The starting design was a 70-residue helical minibinder against FabZ, the 3-hydroxyacyl-[acyl-carrier-protein] dehydratase of Wolbachia pipientis subsp. Culex pipiens. All structures and binding outcomes described here were computed, and none was measured.

Target sequence: MQCNINDIIKILPHSYPFLLVDRVIECDPGMSIKAIKNVTFNEQFFIGHFPGHPIMPGVLIIESLAQASAICVLGKKTVENKVVYFMSIENAKFRKPVTPGDTLILQSNFEGLRLGVYKFKCVASVGKEEVAGATILAKLQDK

Starting design: SSPYFDRMIMVAVMILNAKVREDEVDLTPEELAFMLGVPVEAVELGLKLLEEGYSREETIERVIEYFRNN

The two are predicted to dock like this:
Amino acid sequence: MQCNINDIIKILPHSYPFLLVDRVIECDPGMSIKAIKNVTFNEQFFIGHFPGHPIMPGVLIIESLAQASAICVLGKKTVENKVVYFMSIENAKFRKPVTPGDTLILQSNFEGLRLGVYKFKCVASVGKEEVAGATILAKLQDK
Amino acid sequence: SSPYFDRMIMVAVMILNAKVREDEVDLTPEELAFMLGVPVEAVELGLKLLEEGYSREETIERVIEYFRNN
Repeated sequence: MQCNINDIIKILPHSYPFLLVDRVIECDPGMSIKAIKNVTFNEQFFIGHFPGHPIMPGVLIIESLAQASAICVLGKKTVENKVVYFMSIENAKFRKPVTPGDTLILQSNFEGLRLGVYKFKCVASVGKEEVAGATILAKLQDK
Repeated sequence: SSPYFDRMIMVAVMILNAKVREDEVDLTPEELAFMLGVPVEAVELGLKLLEEGYSREETIERVIEYFRNN
């Protein structure tokens, strides 16, 4: 399964400027996803972060991974009134700064479902190098 | 504040809550703030509230409200 931005907008409830996934390269629904976030100089989250030294906030890298995981769970279905509720973030790691011109490769792999909570192991990379990772627990809820 | 600020605080507090619950707070508030990409004051307030026994959700709300009013 592949998604362009028009497909992603129909899957996720997020919108500009907080939709942080540009493209899905491949997805095995409910099991794994590989997606892209292009990081450009025009991103609003660089306002004040930091003057003369733009660095993508680490928490927004984790948010991008969470949104990719949500696409993996929701799949290509008719849009419903559902949101992904993030229950917890575990083992968060930040290895390298992400700057304008970088393309984030977002990879999430399903590890389990217990009591309605999805567990994903997530890695963000630039080129061949891991820049961040976390284990994300998330639940679907009606909006 | 920016359209990302509340969400950044939410994710930051979720990370802080995990570290506090696992007794894995070996970084200074300044180091955590840099790593997380949030103001150090947000990390300091978040840690204080979590240590005082506030829930993750209550901590998120209080940190966001502090910055809306100051």

The binder's first helix lay along a largely hydrophobic surface. Its Tyr4 sat by target Pro17 and Phe18, its Arg7 formed a salt bridge with target Glu63, and its Met8 and Val11 covered the area around target Val59. Further along, binder Met14 and Ile15 met the target strand containing Ile89. From the second helix, Met35 and Leu36 rested on target Phe94, while Arg56 in the fourth hydrogen-bonded to the backbone of target Met87. Each variant was made from the best design so far, called the parent.

Y4F outperformed the starting design in silico by a wide margin and became the parent. The binder ring lost its hydrogen bond to the backbone of target Pro17 and its contact with Gln44, but stayed against Pro17, Phe18, Phe45 and Leu60. Binder Ala18 also gained contact with target Glu90. Burying a hydroxyl in this nonpolar patch may have cost more than its hydrogen bond repaid.

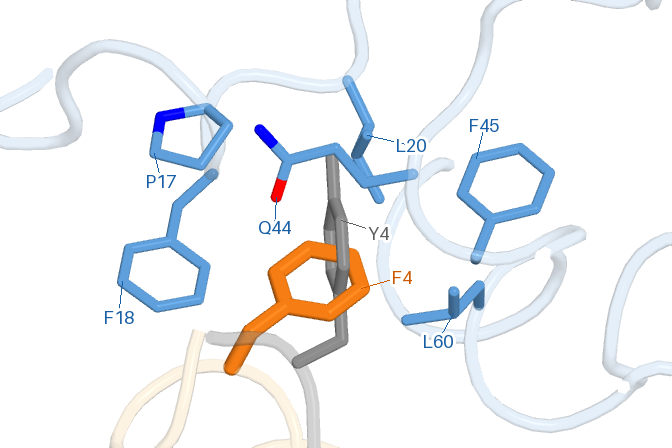
Y4F, with the old side chain in gray, the new one in orange, and target residues including Pro17, Phe18, Phe45 and Leu60 in blue. Dashes in these pictures mark polar contacts in a single prediction; the text counts only contacts that most of the models share.

F4M ranked about level with the parent, so Phe4 stayed. Methionine reached target Pro17, Phe18 and Leu60 but not Phe45, suggesting that a flexible hydrophobic chain could stand in for the ring.

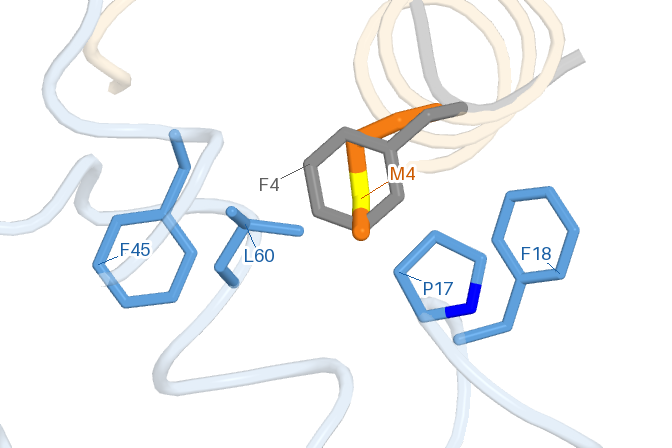
F4M beside target Pro17, Phe18, Phe45 and Leu60.

M8L ranked far lower. Binder Met8 had spanned target Pro57, Val59 and Leu60, whereas leucine missed Pro57. Both side chains are hydrophobic, so the longer, unbranched shape of methionine probably mattered.

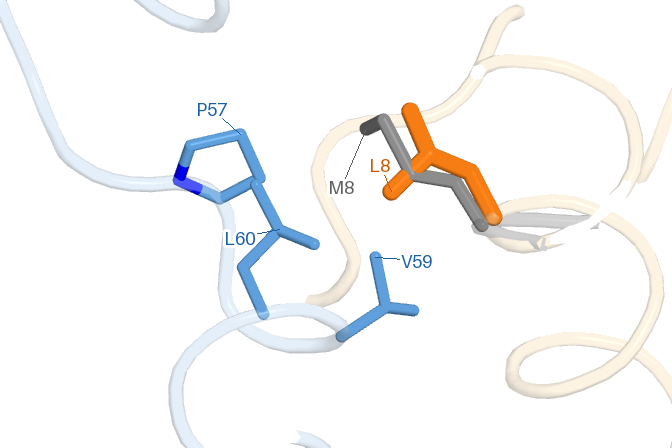
M8L with target Pro57, Val59 and Leu60.

The double mutation P3L/G37Q underperformed severely in silico. In the parent, Pro3 lay against target Phe18, and Gly37, in the loop after the second helix, skimmed target His49, Pro57 and Gly58. The variant could not be placed reliably on the target. Glutamine may have crowded the loop, but the two mutations were not separated.

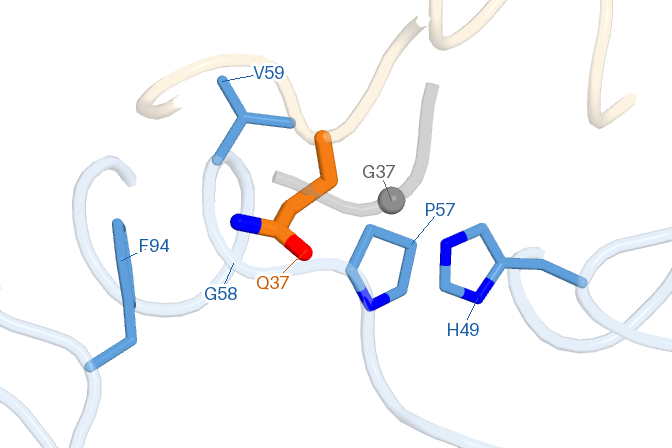
G37Q near target His49, Pro57, Gly58, Val59 and Phe94.

M35Y left the ranking essentially unchanged and was not kept. Like methionine, tyrosine leaned on target Phe94 while its backbone hydrogen-bonded to that of Gly58. The aromatic ring brought no evident advantage, and binder Arg56 lost a hydrogen bond that it made to target Tyr85 in the parent.

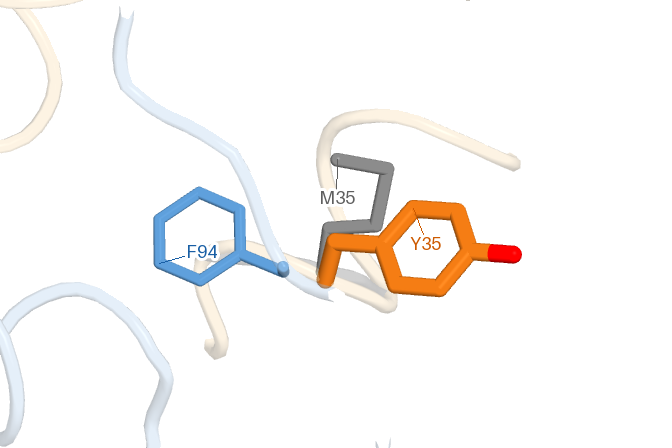
M35Y next to target Phe94.

With P39D, the design fell far below the parent in rank. Binder Pro39 was a loop residue with no persistent target contact, yet the variant had no dependable docked position. The contacts did not explain this, although proline may have helped hold the loop in shape.

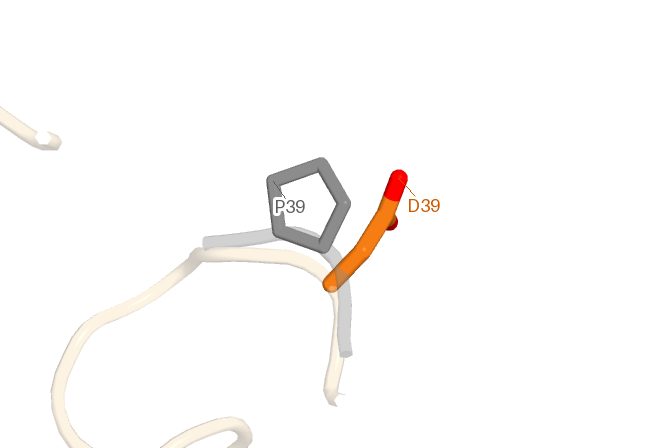
P39D, with no target residue close enough to be drawn.

M35Q ranked higher and was carried forward alongside Y4F. Glutamine preserved both the backbone hydrogen bond to target Gly58 and the packing against Phe94, so no new contact accounted for the gain. One possibility is that its methylene groups covered the ring while its amide tip suited the surrounding water.

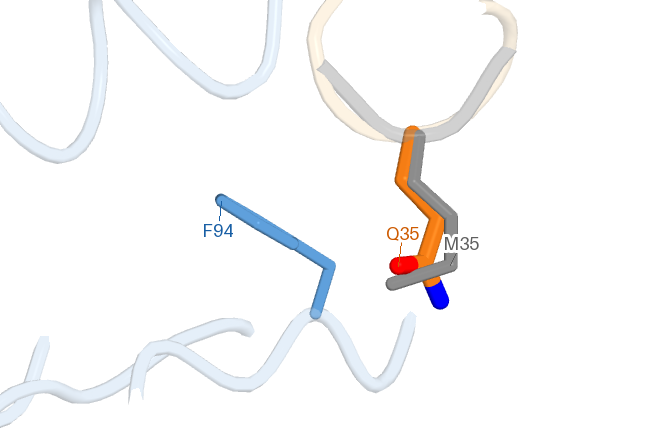
M35Q beside target Phe94.

At the same position, Q35L underperformed the new parent in silico. Contacts with target Gly58 and Phe94 persisted, but binder Glu22 came near the similarly charged target Glu90, and binder Glu57 lost a hydrogen bond to target Tyr85. Whether these more distant shifts contributed was unclear.

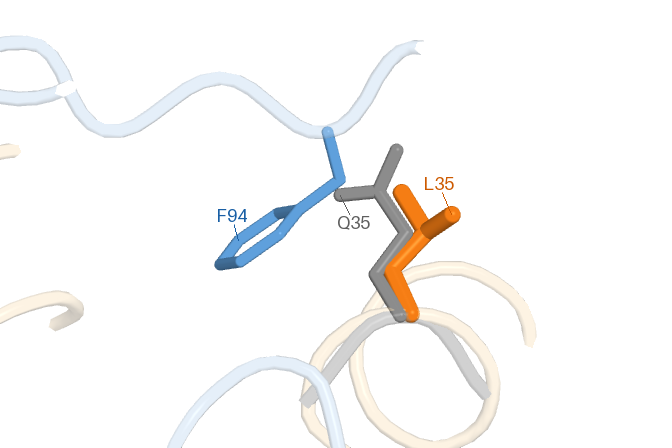
Q35L against target Phe94.

E24D made little difference to the rank and was set aside. This binder loop residue had only grazed target Asn91, and the shorter aspartate made no lasting contact. Binder Glu22 and Glu57 shifted as they had with Q35L, which argued against those shifts alone explaining that variant's decline.

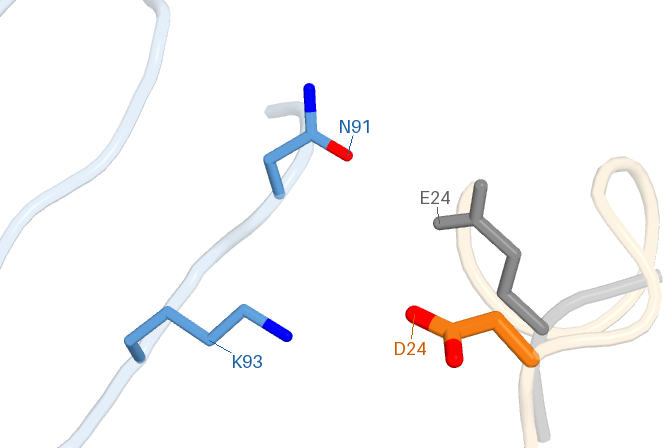
E24D near target Asn91 and Lys93.

R7H/I15E ranked far lower than the parent and yielded no reliable binding arrangement. Binder Arg7 had paired with target Glu63, and binder Ile15 had nestled against target Ile89 and Ala92. Histidine is shorter than arginine and mostly neutral, while glutamate would bring a charge onto a nonpolar surface. Either or both could have been responsible.

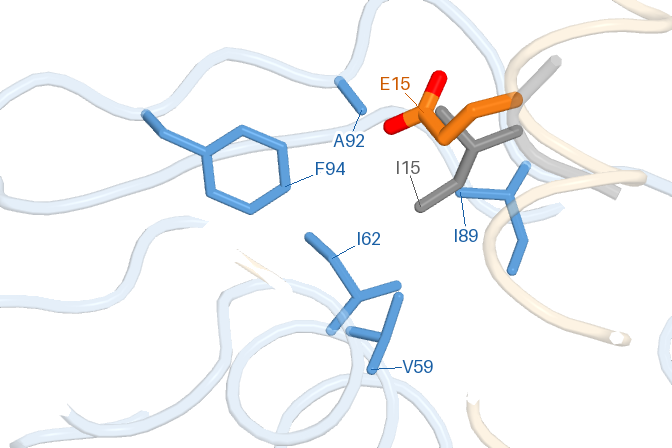
I15E laid onto the parent's pose, among target Val59, Ile62, Ile89, Ala92 and Phe94.

M8L/F34L underperformed in silico. Binder Leu8 again fell short of target Pro57. On the second helix, Phe34 had touched target Phe50 and Ile55, but leucine kept only Phe50, and binder Phe4 also parted from target Pro17. Thinner hydrophobic packing was a plausible cause, though M8L had ranked lower by itself and F34L need not have been harmful.

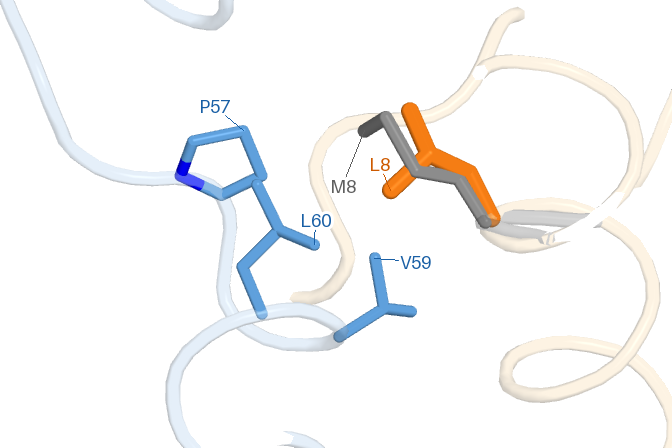
The M8L mutation of M8L/F34L, with target Pro57, Val59 and Leu60.

A steep drop in rank followed G37Y. Where glycine had scarcely met the target, tyrosine packed against His49, Ile55 and Pro57 and made a backbone hydrogen bond to His49. However, neighbouring binder Leu36 lost its backbone hydrogen bond to target Gly58. The added bulk seemingly disturbed a close main-chain fit that was worth more than the new contacts.

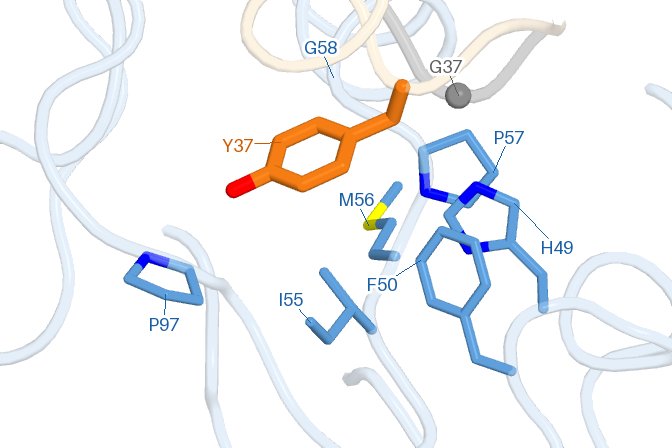
G37Y amid target residues including His49, Ile55, Pro57 and Gly58.

Q35V ranked lower. Valine retained the contacts with target Gly58 and Phe94, leaving the result unexplained at the interface. Its branching next to the backbone is generally unfavorable in a helix and may have strained this part of the binder.

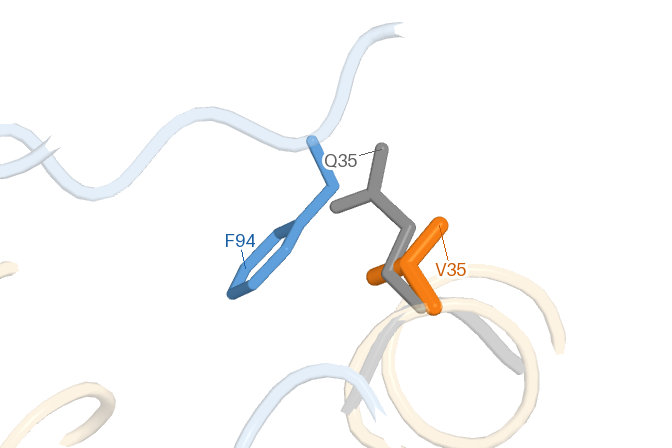
Q35V alongside target Phe94.

E57V was roughly tied with the parent in silico and was not adopted. The mutation removed a hydrogen bond from the binder's fourth helix to target Tyr85, while binder Met14 gained contact with target Met87. That hydrogen bond appeared dispensable or easily offset.

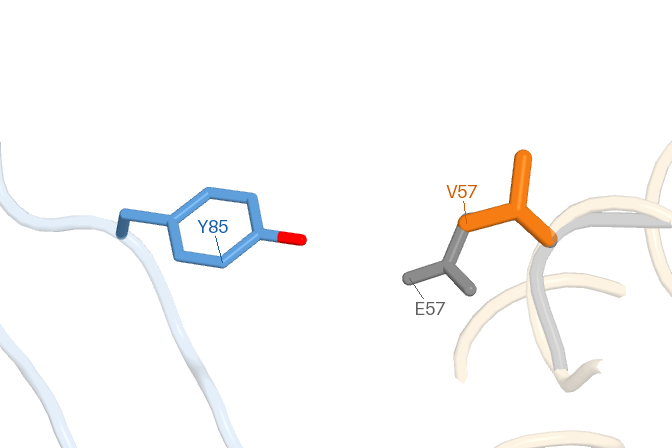
E57V near target Tyr85.

F4M/Q56 was the site pair altered in F4M/R56Q, which outperformed the parent in silico and replaced it. Binder Met4 kept target Pro17 and Phe18 but gave up Phe45 and Leu60. Binder Gln56 kept the hydrogen bond to the backbone of target Met87 and lost the one to Tyr85. Meanwhile, binder Pro3, Val11 and Met14 gained packing against target Phe18, Ile89 and Met87, respectively, suggesting a better-seated first helix. F4M alone had been neutral, but in an earlier parent, so the gain could have come from R56Q or from the combination.

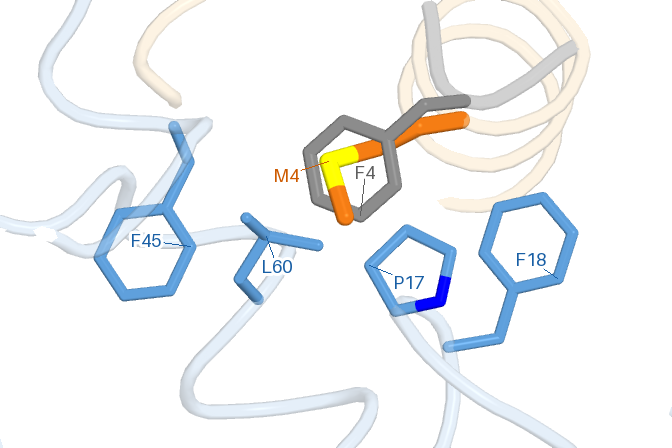
The F4M mutation of F4M/R56Q, with target Pro17, Phe18, Phe45 and Leu60.

Against this parent, M14F/G37T ranked far lower. Binder Met14 had run along the target strand from Phe86 to Ile89, whereas the stiffer phenylalanine missed Met87 and Ser88. Binder Thr37 gained packing with target Phe50 and Pro57 and a hydrogen bond to the Gly58 backbone. At the same time, binder Gln35 lost its own bond to Gly58, and binder Phe34 left Phe50. This resembled the disruption seen with G37Y, although either mutation could have contributed.

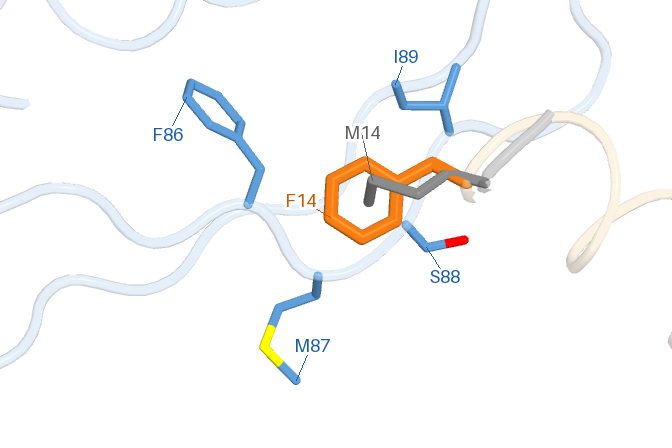
M14F along target Phe86, Met87, Ser88 and Ile89.

M8L/L36M underperformed the parent in silico. Binder Met36 reproduced leucine's backbone hydrogen bonds to target Gly58 and Val59 and its packing with Val59 and Phe94. Binder Leu8 once more lacked the contact with target Pro57, making it the likelier cause. Elsewhere, binder Ile15 gained target Phe94 and binder Met14 lost target Ser88.

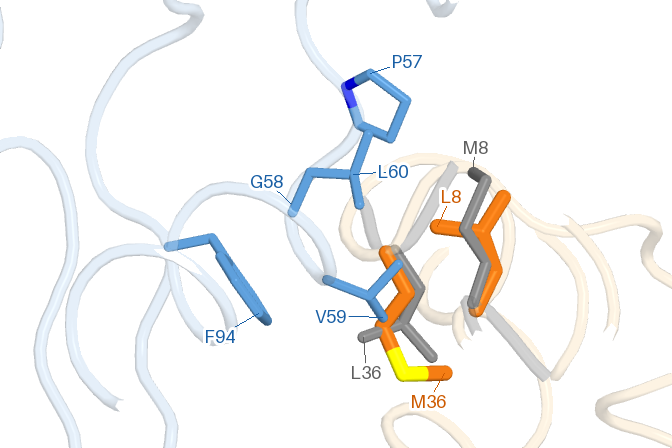
L36M and M8L around target Pro57, Gly58, Val59, Leu60 and Phe94.

M8K lowered the rank sharply. Lysine stayed against target Val59 and Leu60 but, like leucine, did not engage Pro57. Length alone was apparently insufficient, and a charged tip probably suited this hydrophobic site poorly.

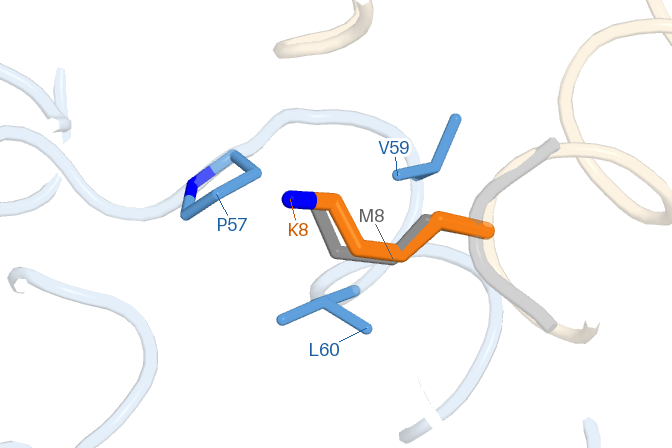
M8K facing target Pro57, Val59 and Leu60.

M4G/Q56Y ranked below the parent. Without a side chain, binder position 4 lost target Pro17 and only brushed Phe18. Binder Tyr56 hydrogen-bonded to target Tyr85 instead of the Met87 backbone, and binder Pro3 and Val11 lost their contacts with target Phe18 and Ile89. The first helix appeared less well seated, though neither mutation was tested alone.

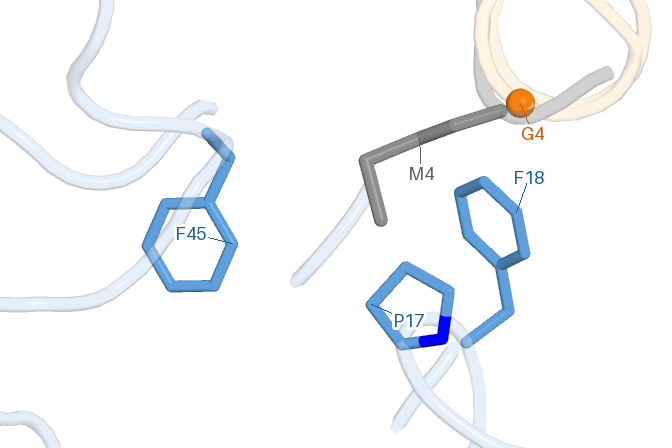
M4G near target Pro17, Phe18 and Phe45.

The best design overall was the F4M/R56Q variant, which differed from the start by Y4M/M35Q/R56Q. It ranked far higher than the starting design, and its interface was predicted with confidence.

Final design: SSPMFDRMIMVAVMILNAKVREDEVDLTPEELAFQLGVPVEAVELGLKLLEEGYSQEETIERVIEYFRNN

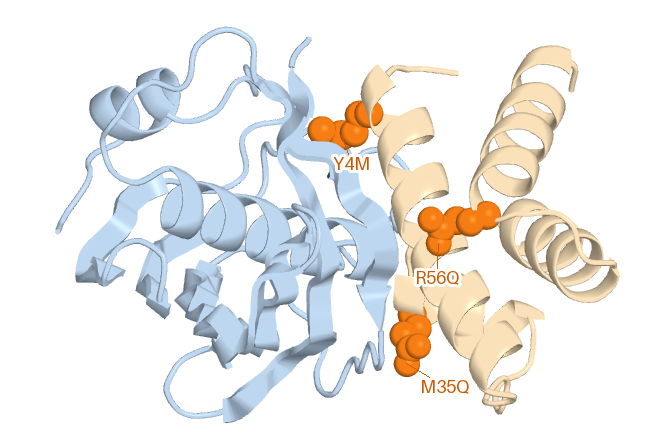
The final complex, with the target in pale blue, the binder in pale orange and the side chains that differ from the start as orange spheres.

Taken together, the predictions favored a hydrophobic face on the binder's first helix: phenylalanine or methionine at position 4 against target Pro17 and Phe18, and methionine at position 8 reaching target Pro57. Binder Val11, Met14, Ile15 and Phe34 extended the nonpolar contact, and Arg7 paired with target Glu63, although none of these was tested in isolation. The models also favored backbone hydrogen bonds from binder positions 35 and 36 to the target's Gly58–Val59 segment, with glutamine the best residue tried at 35. The top design used another glutamine, at 56, to reach the backbone of target Met87, while binder positions 24 and 57 tolerated the changes tried. The predicted liabilities were tyrosine at 4, leucine or lysine at 8, leucine or valine at 35, a larger residue in place of Gly37, and aspartate in place of Pro39.